# Mutating a nanobody against a YbjN domain-containing protein

The target, a YbjN domain-containing protein from the Terrabacteria group: MCPISAPESKRLAIAEFITRANYGMMIGNFELDFSDGEIRYKTGIDVEGDKLTSALINHLVYANLTMMDEYLPGIRAVIENNVFPQDAIAQIEQ

The starting nanobody, numbered sequentially like the target: QVQLQESGGGLVQAGGSLTLSCAVSGLTDSIIFVGWFRQAPGKEREFVAAIIELLGNTYYTDSVKGRFTISRDNAKNTVFLQMNSLKPEDTAVYYCAAGEGPLKPKRFKASRVDYWGQGTQVTVSS

This is the structural model for those sequences.
Amino acid sequence: MCPISAPESKRLAIAEFITRANYGMMIGNFELDFSDGEIRYKTGIDVEGDKLTSALINHLVYANLTMMDEYLPGIRAVIENNVFPQDAIAQIEQ
Amino acid sequence: QVQLQESGGGLVQAGGSLTLSCAVSGLTDSIIFVGWFRQAPGKEREFVAAIIELLGNTYYTDSVKGRFTISRDNAKNTVFLQMNSLKPEDTAVYYCAAGEGPLKPKRFKASRVDYWGQGTQVTVSS
Repeated sequence: MCPISAPESKRLAIAEFITRANYGMMIGNFELDFSDGEIRYKTGIDVEGDKLTSALINHLVYANLTMMDEYLPGIRAVIENNVFPQDAIAQIEQ
Repeated sequence: QVQLQESGGGLVQAGGSLTLSCAVSGLTDSIIFVGWFRQAPGKEREFVAAIIELLGNTYYTDSVKGRFTISRDNAKNTVFLQMNSLKPEDTAVYYCAAGEGPLKPKRFKASRVDYWGQGTQVTVSS
């Protein structure tokens, strides 16, 4: 769960930011709820034919936390500092 | 405590093969990839190959695709880099590396590595 939510005036900018962030992610994606501005990172895995182990669950949880921590400064830049989404992404992913 | 220890470097003739090993211990569940970077004289460390811990997917920089293979020993916590058809341009110090993210193939950069090994020299003579 992101500690800040997108105010209505920033939801389109955040949508662009997370769309750019999501492209090419191997595990999980950011999501935005347009109704209230909630931002989250969702992880999931298909374990068809395999077991869901505690180690696998732990990796998914840590991937979730790590990806939010990595991108939060860019989310904050878009929301709080009016940074254009493309510039915020470039700074995070440099 | 994460520890990465390389071995297997050395001198090899162009066209030859070499296998690097990285003994890996202390990985936490936050580690997303383990892989190899290299640094040629006068250059920055560059990505070579990685294994994604969760699914085992492998990724390679373009210049080594089809020649290098990264793999993992299920029993011994060892990551290997099999290097075939070696060229003088492959001469570098090779580093075992591990990182917590981000999870994008295009962003395997030295600045995103959280843990480094000590490096092992690979020299390819013509």

Every structure, gain, loss and tie described here was computed rather than measured.

## Round 1: Leu55→Asn, Leu103→Trp

With these mutations, predicted binding came out stronger than for the starting design, making this the current lead. The start had no reliable pose. Now Trp103 in CDR3 made a backbone-to-backbone hydrogen bond with the target's Met26 and packed against Ile27, Ala63, Thr66 and Met67, while Asn55 in CDR2 only brushed Met26 and Ile27. A large aromatic ring plausibly suited that mostly nonpolar patch, though neither mutation was tested alone.

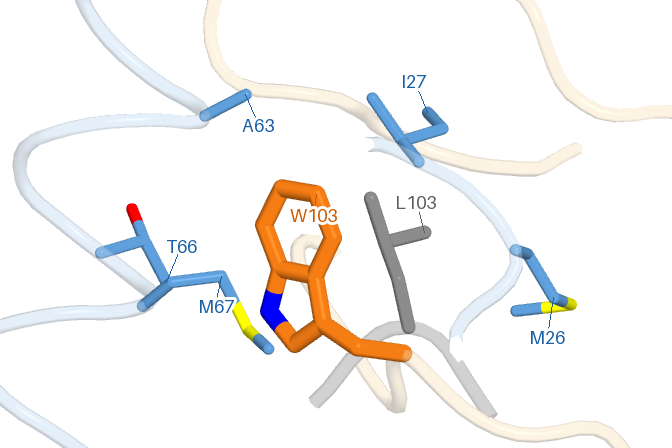
Leu103→Trp, with the old side chain gray, the new one orange, and target residues Met26, Ile27, Ala63, Thr66 and Met67 blue. Each close-up shows one of several predicted models, with close polar atoms joined by dashes; the description keeps to bonds found in a majority of the models.

## Round 2: Ile32→Val, Glu100→Gln

Against the current lead, this pair was predicted to be equivalent, and it was not kept. Ile32 in CDR1 had grazed the target's Ile27, and Glu100 in CDR3 its Thr66. Neither replacement made steady contact, so little seemed to depend on those touches.

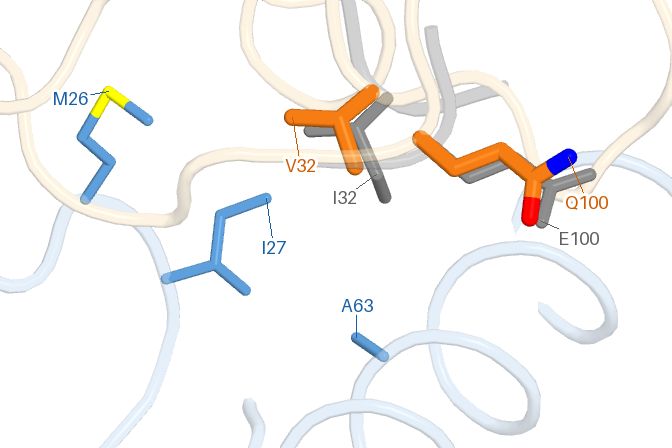
Ile32→Val and Glu100→Gln, with target Met26, Ile27 and Ala63.

## Round 3: Leu54→Ile, Trp103→Val, Arg107→Leu, Lys109→Gly

On this prediction, binding was about the same, so the lead stood. Ile54 in CDR2 kept leucine's contacts with the target's Ile27, Ile45, His59 and Leu60, adding Leu56. Val103 retained the backbone bond to Met26, which needs no particular side chain, and packed on Met67 and Tyr71.

In CDR3, Leu107 still lay against the target's Glu93 but gave up arginine's salt bridge to Glu70 and hydrogen bond to the Ile92 backbone. Gly109 lost a faint touch on Gln94. A new salt bridge from the binder's Lys106 to Glu93 may have offset the losses.

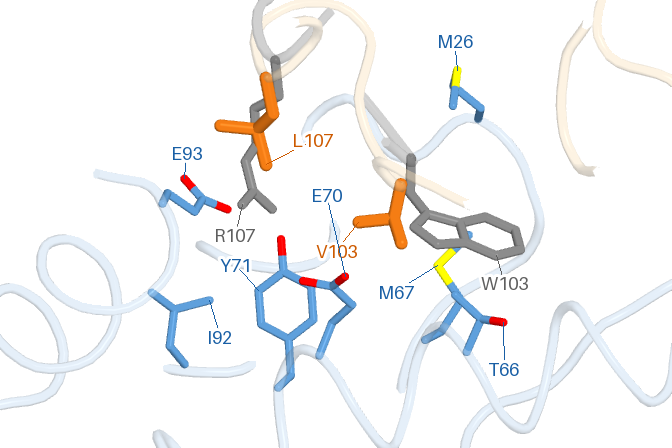
Trp103→Val and Arg107→Leu, with target Met26, Met67, Glu70, Tyr71, Ile92 and Glu93.

## Round 4: Thr28→Tyr, Glu53→Asn, Tyr59→Leu, Pro105→Trp

With this set, predicted binding weakened, and the lead stayed. No dependable pose emerged. The binder's Tyr59 (CDR2) and Pro105 (CDR3) had both packed on the target's Met26, while Thr28 and Glu53 had skimmed its His59. Reshaping the pocket around Met26 was one possible cause.

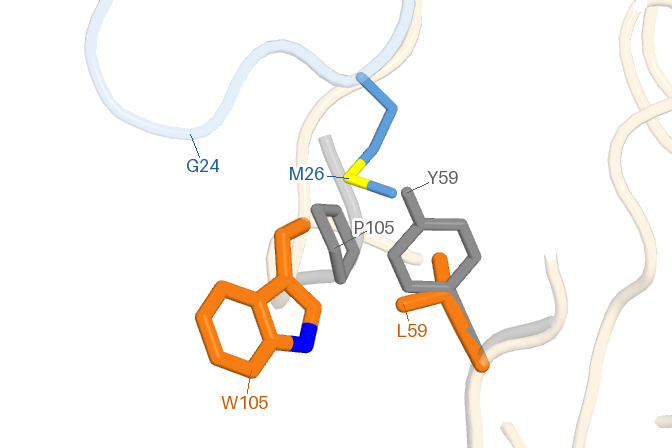
Pro105→Trp and Tyr59→Leu, with target Gly24 and Met26.

## Round 5: Leu54→Phe, Arg112→His

Modelled binding came out weaker than for the lead, and the pair was dropped. The pose became uncertain. Phenylalanine may have been too bulky for Leu54's niche among the target's Ile27, Ile45, His59 and Leu60. Alternatively, a short, mostly neutral histidine may have failed to replace the salt bridge from Arg112 in CDR3 to the target's Glu70.

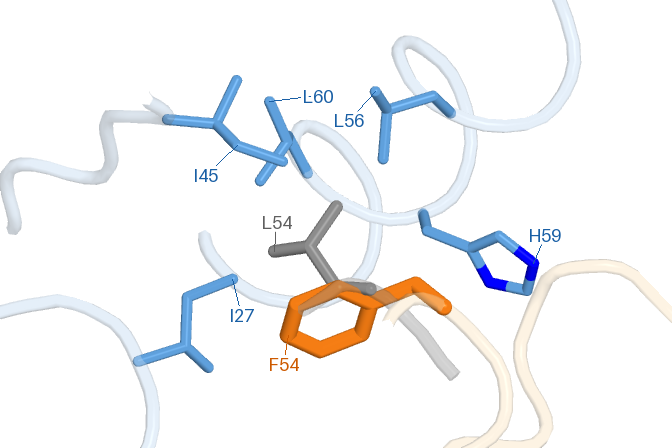
Leu54→Phe, with target Ile27, Ile45, Leu56, His59 and Leu60.

## Round 6: Ser30→Asp, Pro105→Asp, Arg107→Asn

Next to the lead, this variant was computed to be weaker and was discarded, with no convincing pose. Ser30 in CDR1 had rested on the target's Tyr62, and Pro105 on Met26, both poor places to bury a charge. Arg107's salt bridge also went, though round 3 had tolerated that.

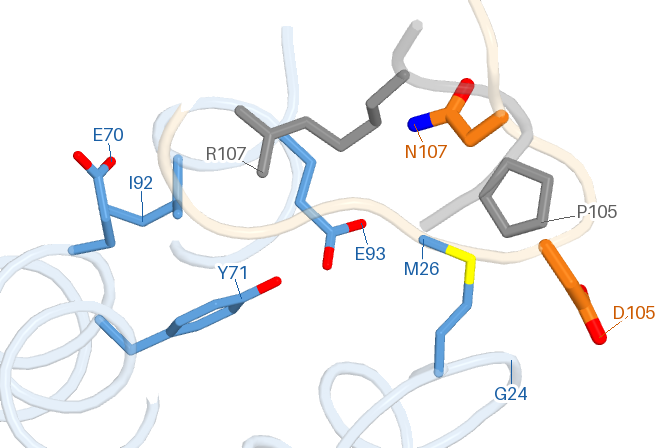
Arg107→Asn and Pro105→Asp, with target Met26, Glu70, Ile92 and Glu93.

## Round 7: Asp29→Gly, Ser30→Asp, Ile31→Ala, Phe108→Trp

The prediction was for weaker binding, leaving the lead unchanged. The variant found no settled pose. Asp29 in CDR1 had hydrogen-bonded to the target's Asn58 and His59 and packed on Tyr62, and glycine may have loosened that loop. Ser30 on Tyr62, Ile31 near His59 and Phe108 on Met26 changed too, so the cause stayed unclear.

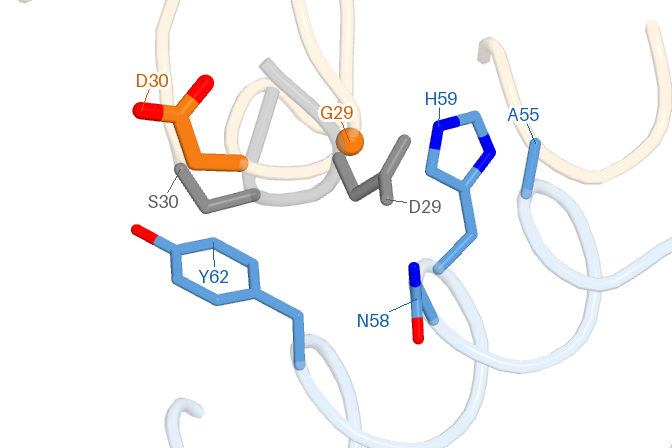
Asp29→Gly and Ser30→Asp, with target Asn58, His59 and Tyr62.

## Round 8: Ser30→Trp, Leu54→Tyr, Pro105→Leu, Arg112→His

Here predicted binding fell, without a trustworthy pose, and the lead remained. As in round 5, an aromatic ring at position 54 came with His112, so their effects could not be separated. Larger side chains at positions 30 and 105 may also have crowded the target's Tyr62 and Met26.

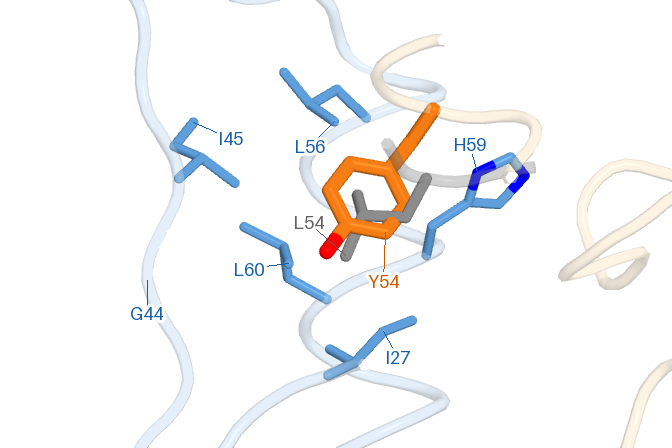
Leu54→Tyr, with target Ile27, Ile45, His59 and Leu60.

## Round 9: Ser30→Pro, Arg107→Lys

With this pair, binding was estimated to be weaker than for the lead, which was retained. The pose was unresolved. Lysine kept the charge of Arg107, which had paired with the target's Glu70, and leucine had already been tolerated there. That cast some suspicion on Pro30, whose ring could have distorted CDR1 beside the target's Tyr62.

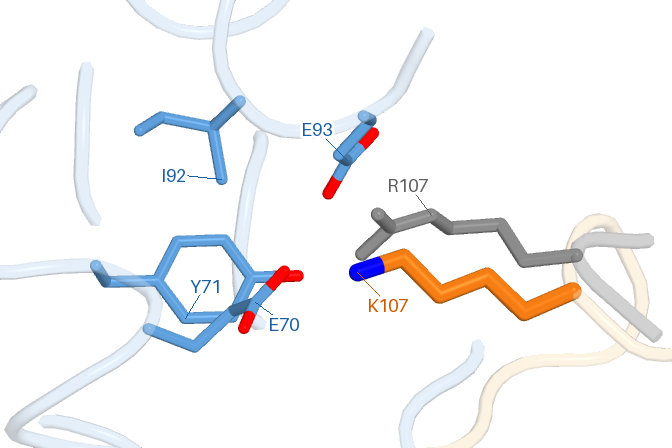
Arg107→Lys, with target Glu70, Tyr71, Ile92 and Glu93.

## Round 10: Ile52→Leu, Tyr59→Leu, Lys104→Tyr

Compared with the lead, the trio was predicted to be weaker and was set aside, lacking a reliable pose. Lys104 in CDR3 had hydrogen-bonded to the target backbone at Arg20, Ala21 and Tyr23 and formed a salt bridge with Glu93. Tyrosine cannot mimic that charged tip, a plausible cause, although Ile52 and Tyr59 had also packed on the target's Met26.

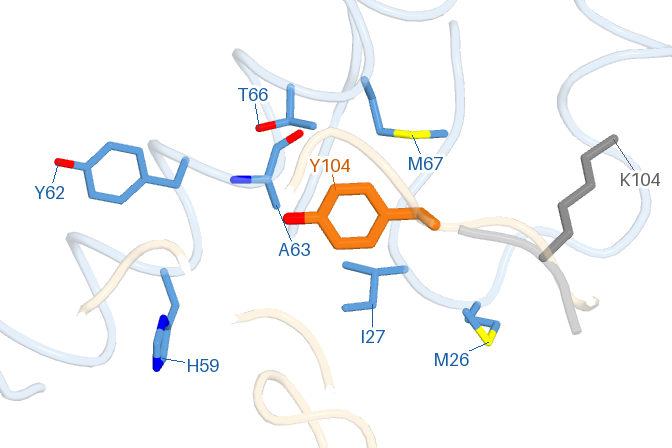
The Lys104→Tyr variant laid onto the earlier design's pose, with target Met26, Ile27, Tyr62 and Met67.

## Round 11: Glu53→Trp, Pro102→Ala, Arg107→Leu, Phe108→Ile

On this prediction, binding became far stronger, and the variant took the lead. The mutated sites explained little. Trp53 still only grazed the target's His59 and Ala102 its Met26, Ile108 kept packing on Met26, and Leu107 stayed on Glu93 without arginine's polar bonds.

Elsewhere, the binder's Trp103 left the target's Ala63, packed on Glu70 and Tyr71, and hydrogen-bonded to Tyr71. That reseating may have outweighed the loss of Asp29's bond to the target's Asn58 and Ser30's contact with Tyr62.

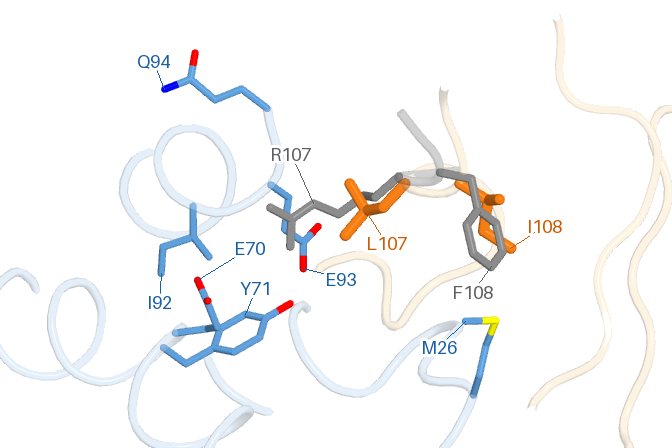
Arg107→Leu and Phe108→Ile, with target Met26, Glu70, Tyr71 and Glu93.

## Round 12: Trp53→Gln, Leu54→Ile, Tyr59→Phe, Lys109→Thr

With these changes, computed binding weakened sharply, and the round 11 lead stood. Ile54 exchanged the target's Ile45 for Leu56, and Thr109 lost a slight contact with Gln94. Gln53 still skimmed His59, Phe59 still packed on Met26, and Ser30 regained Tyr62. These small shifts did not explain so large a drop.

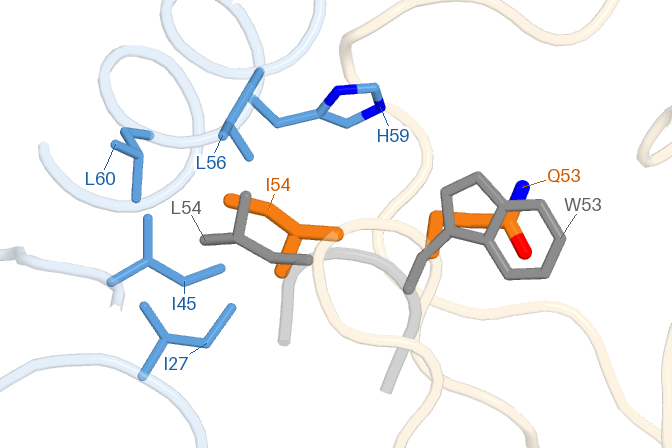
Leu54→Ile and Trp53→Gln, with target Ile27, Ile45, Leu56, His59 and Leu60.

## Round 13: Ile31→Glu, Ile32→Thr, Tyr59→Asn, Leu107→Ile

Predicted binding came out far weaker than for the lead, and nothing was kept. No credible pose remained. Ile31 and Ile32 had touched the target lightly, Tyr59 had packed on its Met26 and Leu107 on its Glu93. Polar replacements at 31, 32 and 59 may have stripped away useful hydrophobic surface.

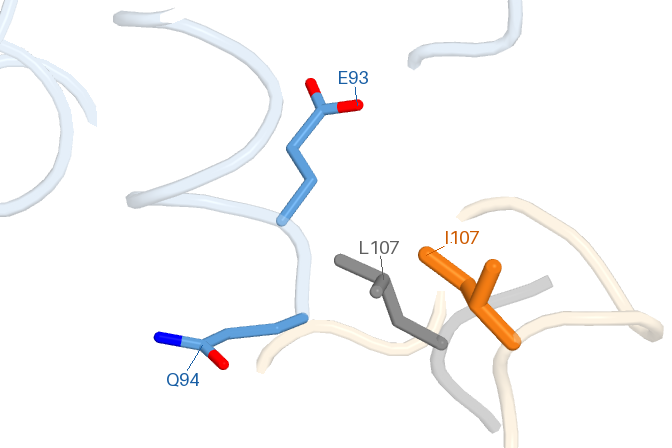
The Leu107→Ile variant laid onto the earlier design's pose, with target Glu93 and Gln94.

## Round 14: Val34→Thr, Glu100→Asn, Gly101→Arg

Against the lead, this variant was modelled as stronger and replaced it. Positions 34 (CDR1) and 101 (CDR3) had no steady target contact before or after, and Asn100 grazed the target's Thr66 as glutamate had. The benefit may have been indirect, since Ser30 returned to the target's Tyr62 and Trp53 gained a hydrogen bond to His59.

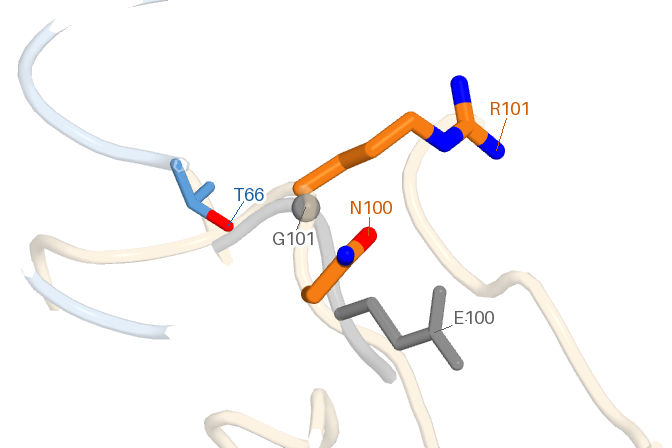
Glu100→Asn and Gly101→Arg, with target Thr66.

## Round 15: Leu54→Asn, Trp103→Met, Leu107→Glu

The prediction was for far weaker binding, so the lead held. The variant had no clear pose, and each mutation carried a plausible cost. Asn54 put a polar group in a greasy niche, Met103 could not repeat tryptophan's hydrogen bond to the target's Tyr71, and Glu107 brought a negative charge beside its Glu93.

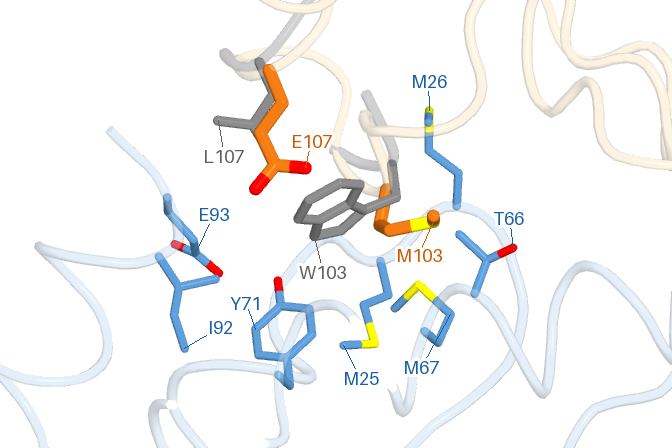
Trp103→Met and Leu107→Glu, with target Met26, Met67, Tyr71 and Glu93.

## Round 16: Thr28→Ser, Ile32→Leu, Pro105→Asn, Arg112→Tyr

With this set, expected binding dropped steeply, and the lead was unchanged. No firm pose was found. Thr28 and Ile32 had been marginal contacts, but Pro105 had packed on the target's Met26, and Arg112 by now hydrogen-bonded to the backbone of its Ile92 and Gln94. Losing proline's rigidity or arginine's donors seemed the likelier explanation.

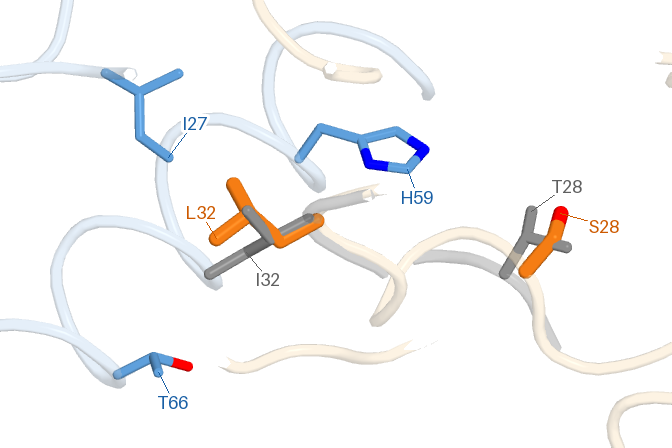
The Ile32→Leu and Thr28→Ser variant laid onto the earlier design's pose, with target Ile27, His59 and Thr66.

## Round 17: Ile31→Val, Phe33→Tyr, Lys106→His

Predicted binding came out stronger than for the lead, and the mutations were kept. Val31 still brushed the target's His59, position 33 still made no steady contact, and His106 reduced lysine's salt bridge with Glu93 to a light touch. Meanwhile Trp53 traded its hydrogen bond to His59 for packing on the target's Ala55 and Leu56, which may have suited its broad ring better.

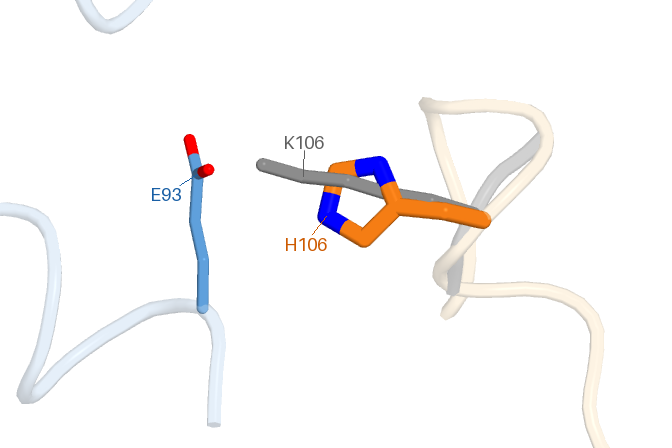
Lys106→His, with target Glu93.

## What this target wants

The best design combined rounds 1, 11, 14 and 17, with a confidently modelled interface and far stronger predicted binding than the start.

Its sequence: QVQLQESGGGLVQAGGSLTLSCAVSGLTDSVIYTGWFRQAPGKEREFVAAIIWLNGNTYYTDSVKGRFTISRDNAKNTVFLQMNSLKPEDTAVYYCAAGNRAWKPHLIKASRVDYWGQGTQVTVSS

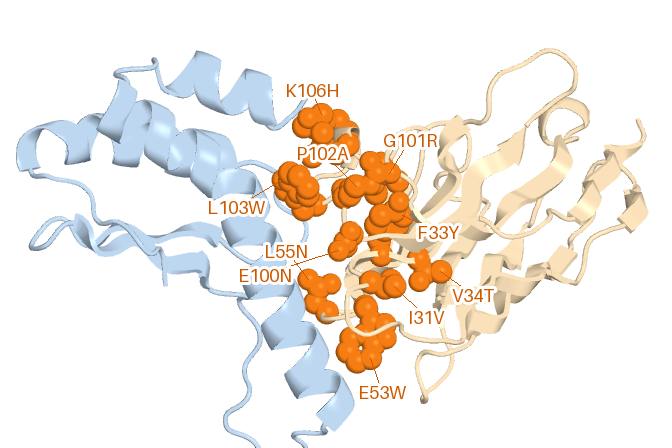
The final complex, with the target pale blue, the binder pale orange and side chains that differ from the start as orange spheres.

Mutations always came in groups, so single-position preferences are inferences. The predictions favor surrounding the target's Met26 with nonpolar and aromatic side chains (the binder's Ile52, Tyr59, Pro105 and Ile108), while Asn55 and Trp103 hydrogen-bond to its backbone. Trp103 also covers the target's Met67, Glu70 and Tyr71, although valine was tolerated there in one combination.

They favor leucine at binder position 54, among the target's Ile27, Ile45, His59 and Leu60, with Trp53 spread over Ala55, Leu56 and His59. Small polar residues at binder positions 28 to 30 suit the target's Asn58, His59 and Tyr62.

Long, positive side chains fit where the target offers backbone oxygens: Lys104 for Arg20, Ala21 and Tyr23, plus the charge of Glu93, and Arg112 for Ile92 and Gln94. Salt bridges from binder positions 106 and 107 appeared dispensable, with leucine serving at 107.

The predictions argue against aromatic or polar residues at 54, acids at 30, 105 or 107, and replacing Tyr59, Lys104, Pro105 or Arg112.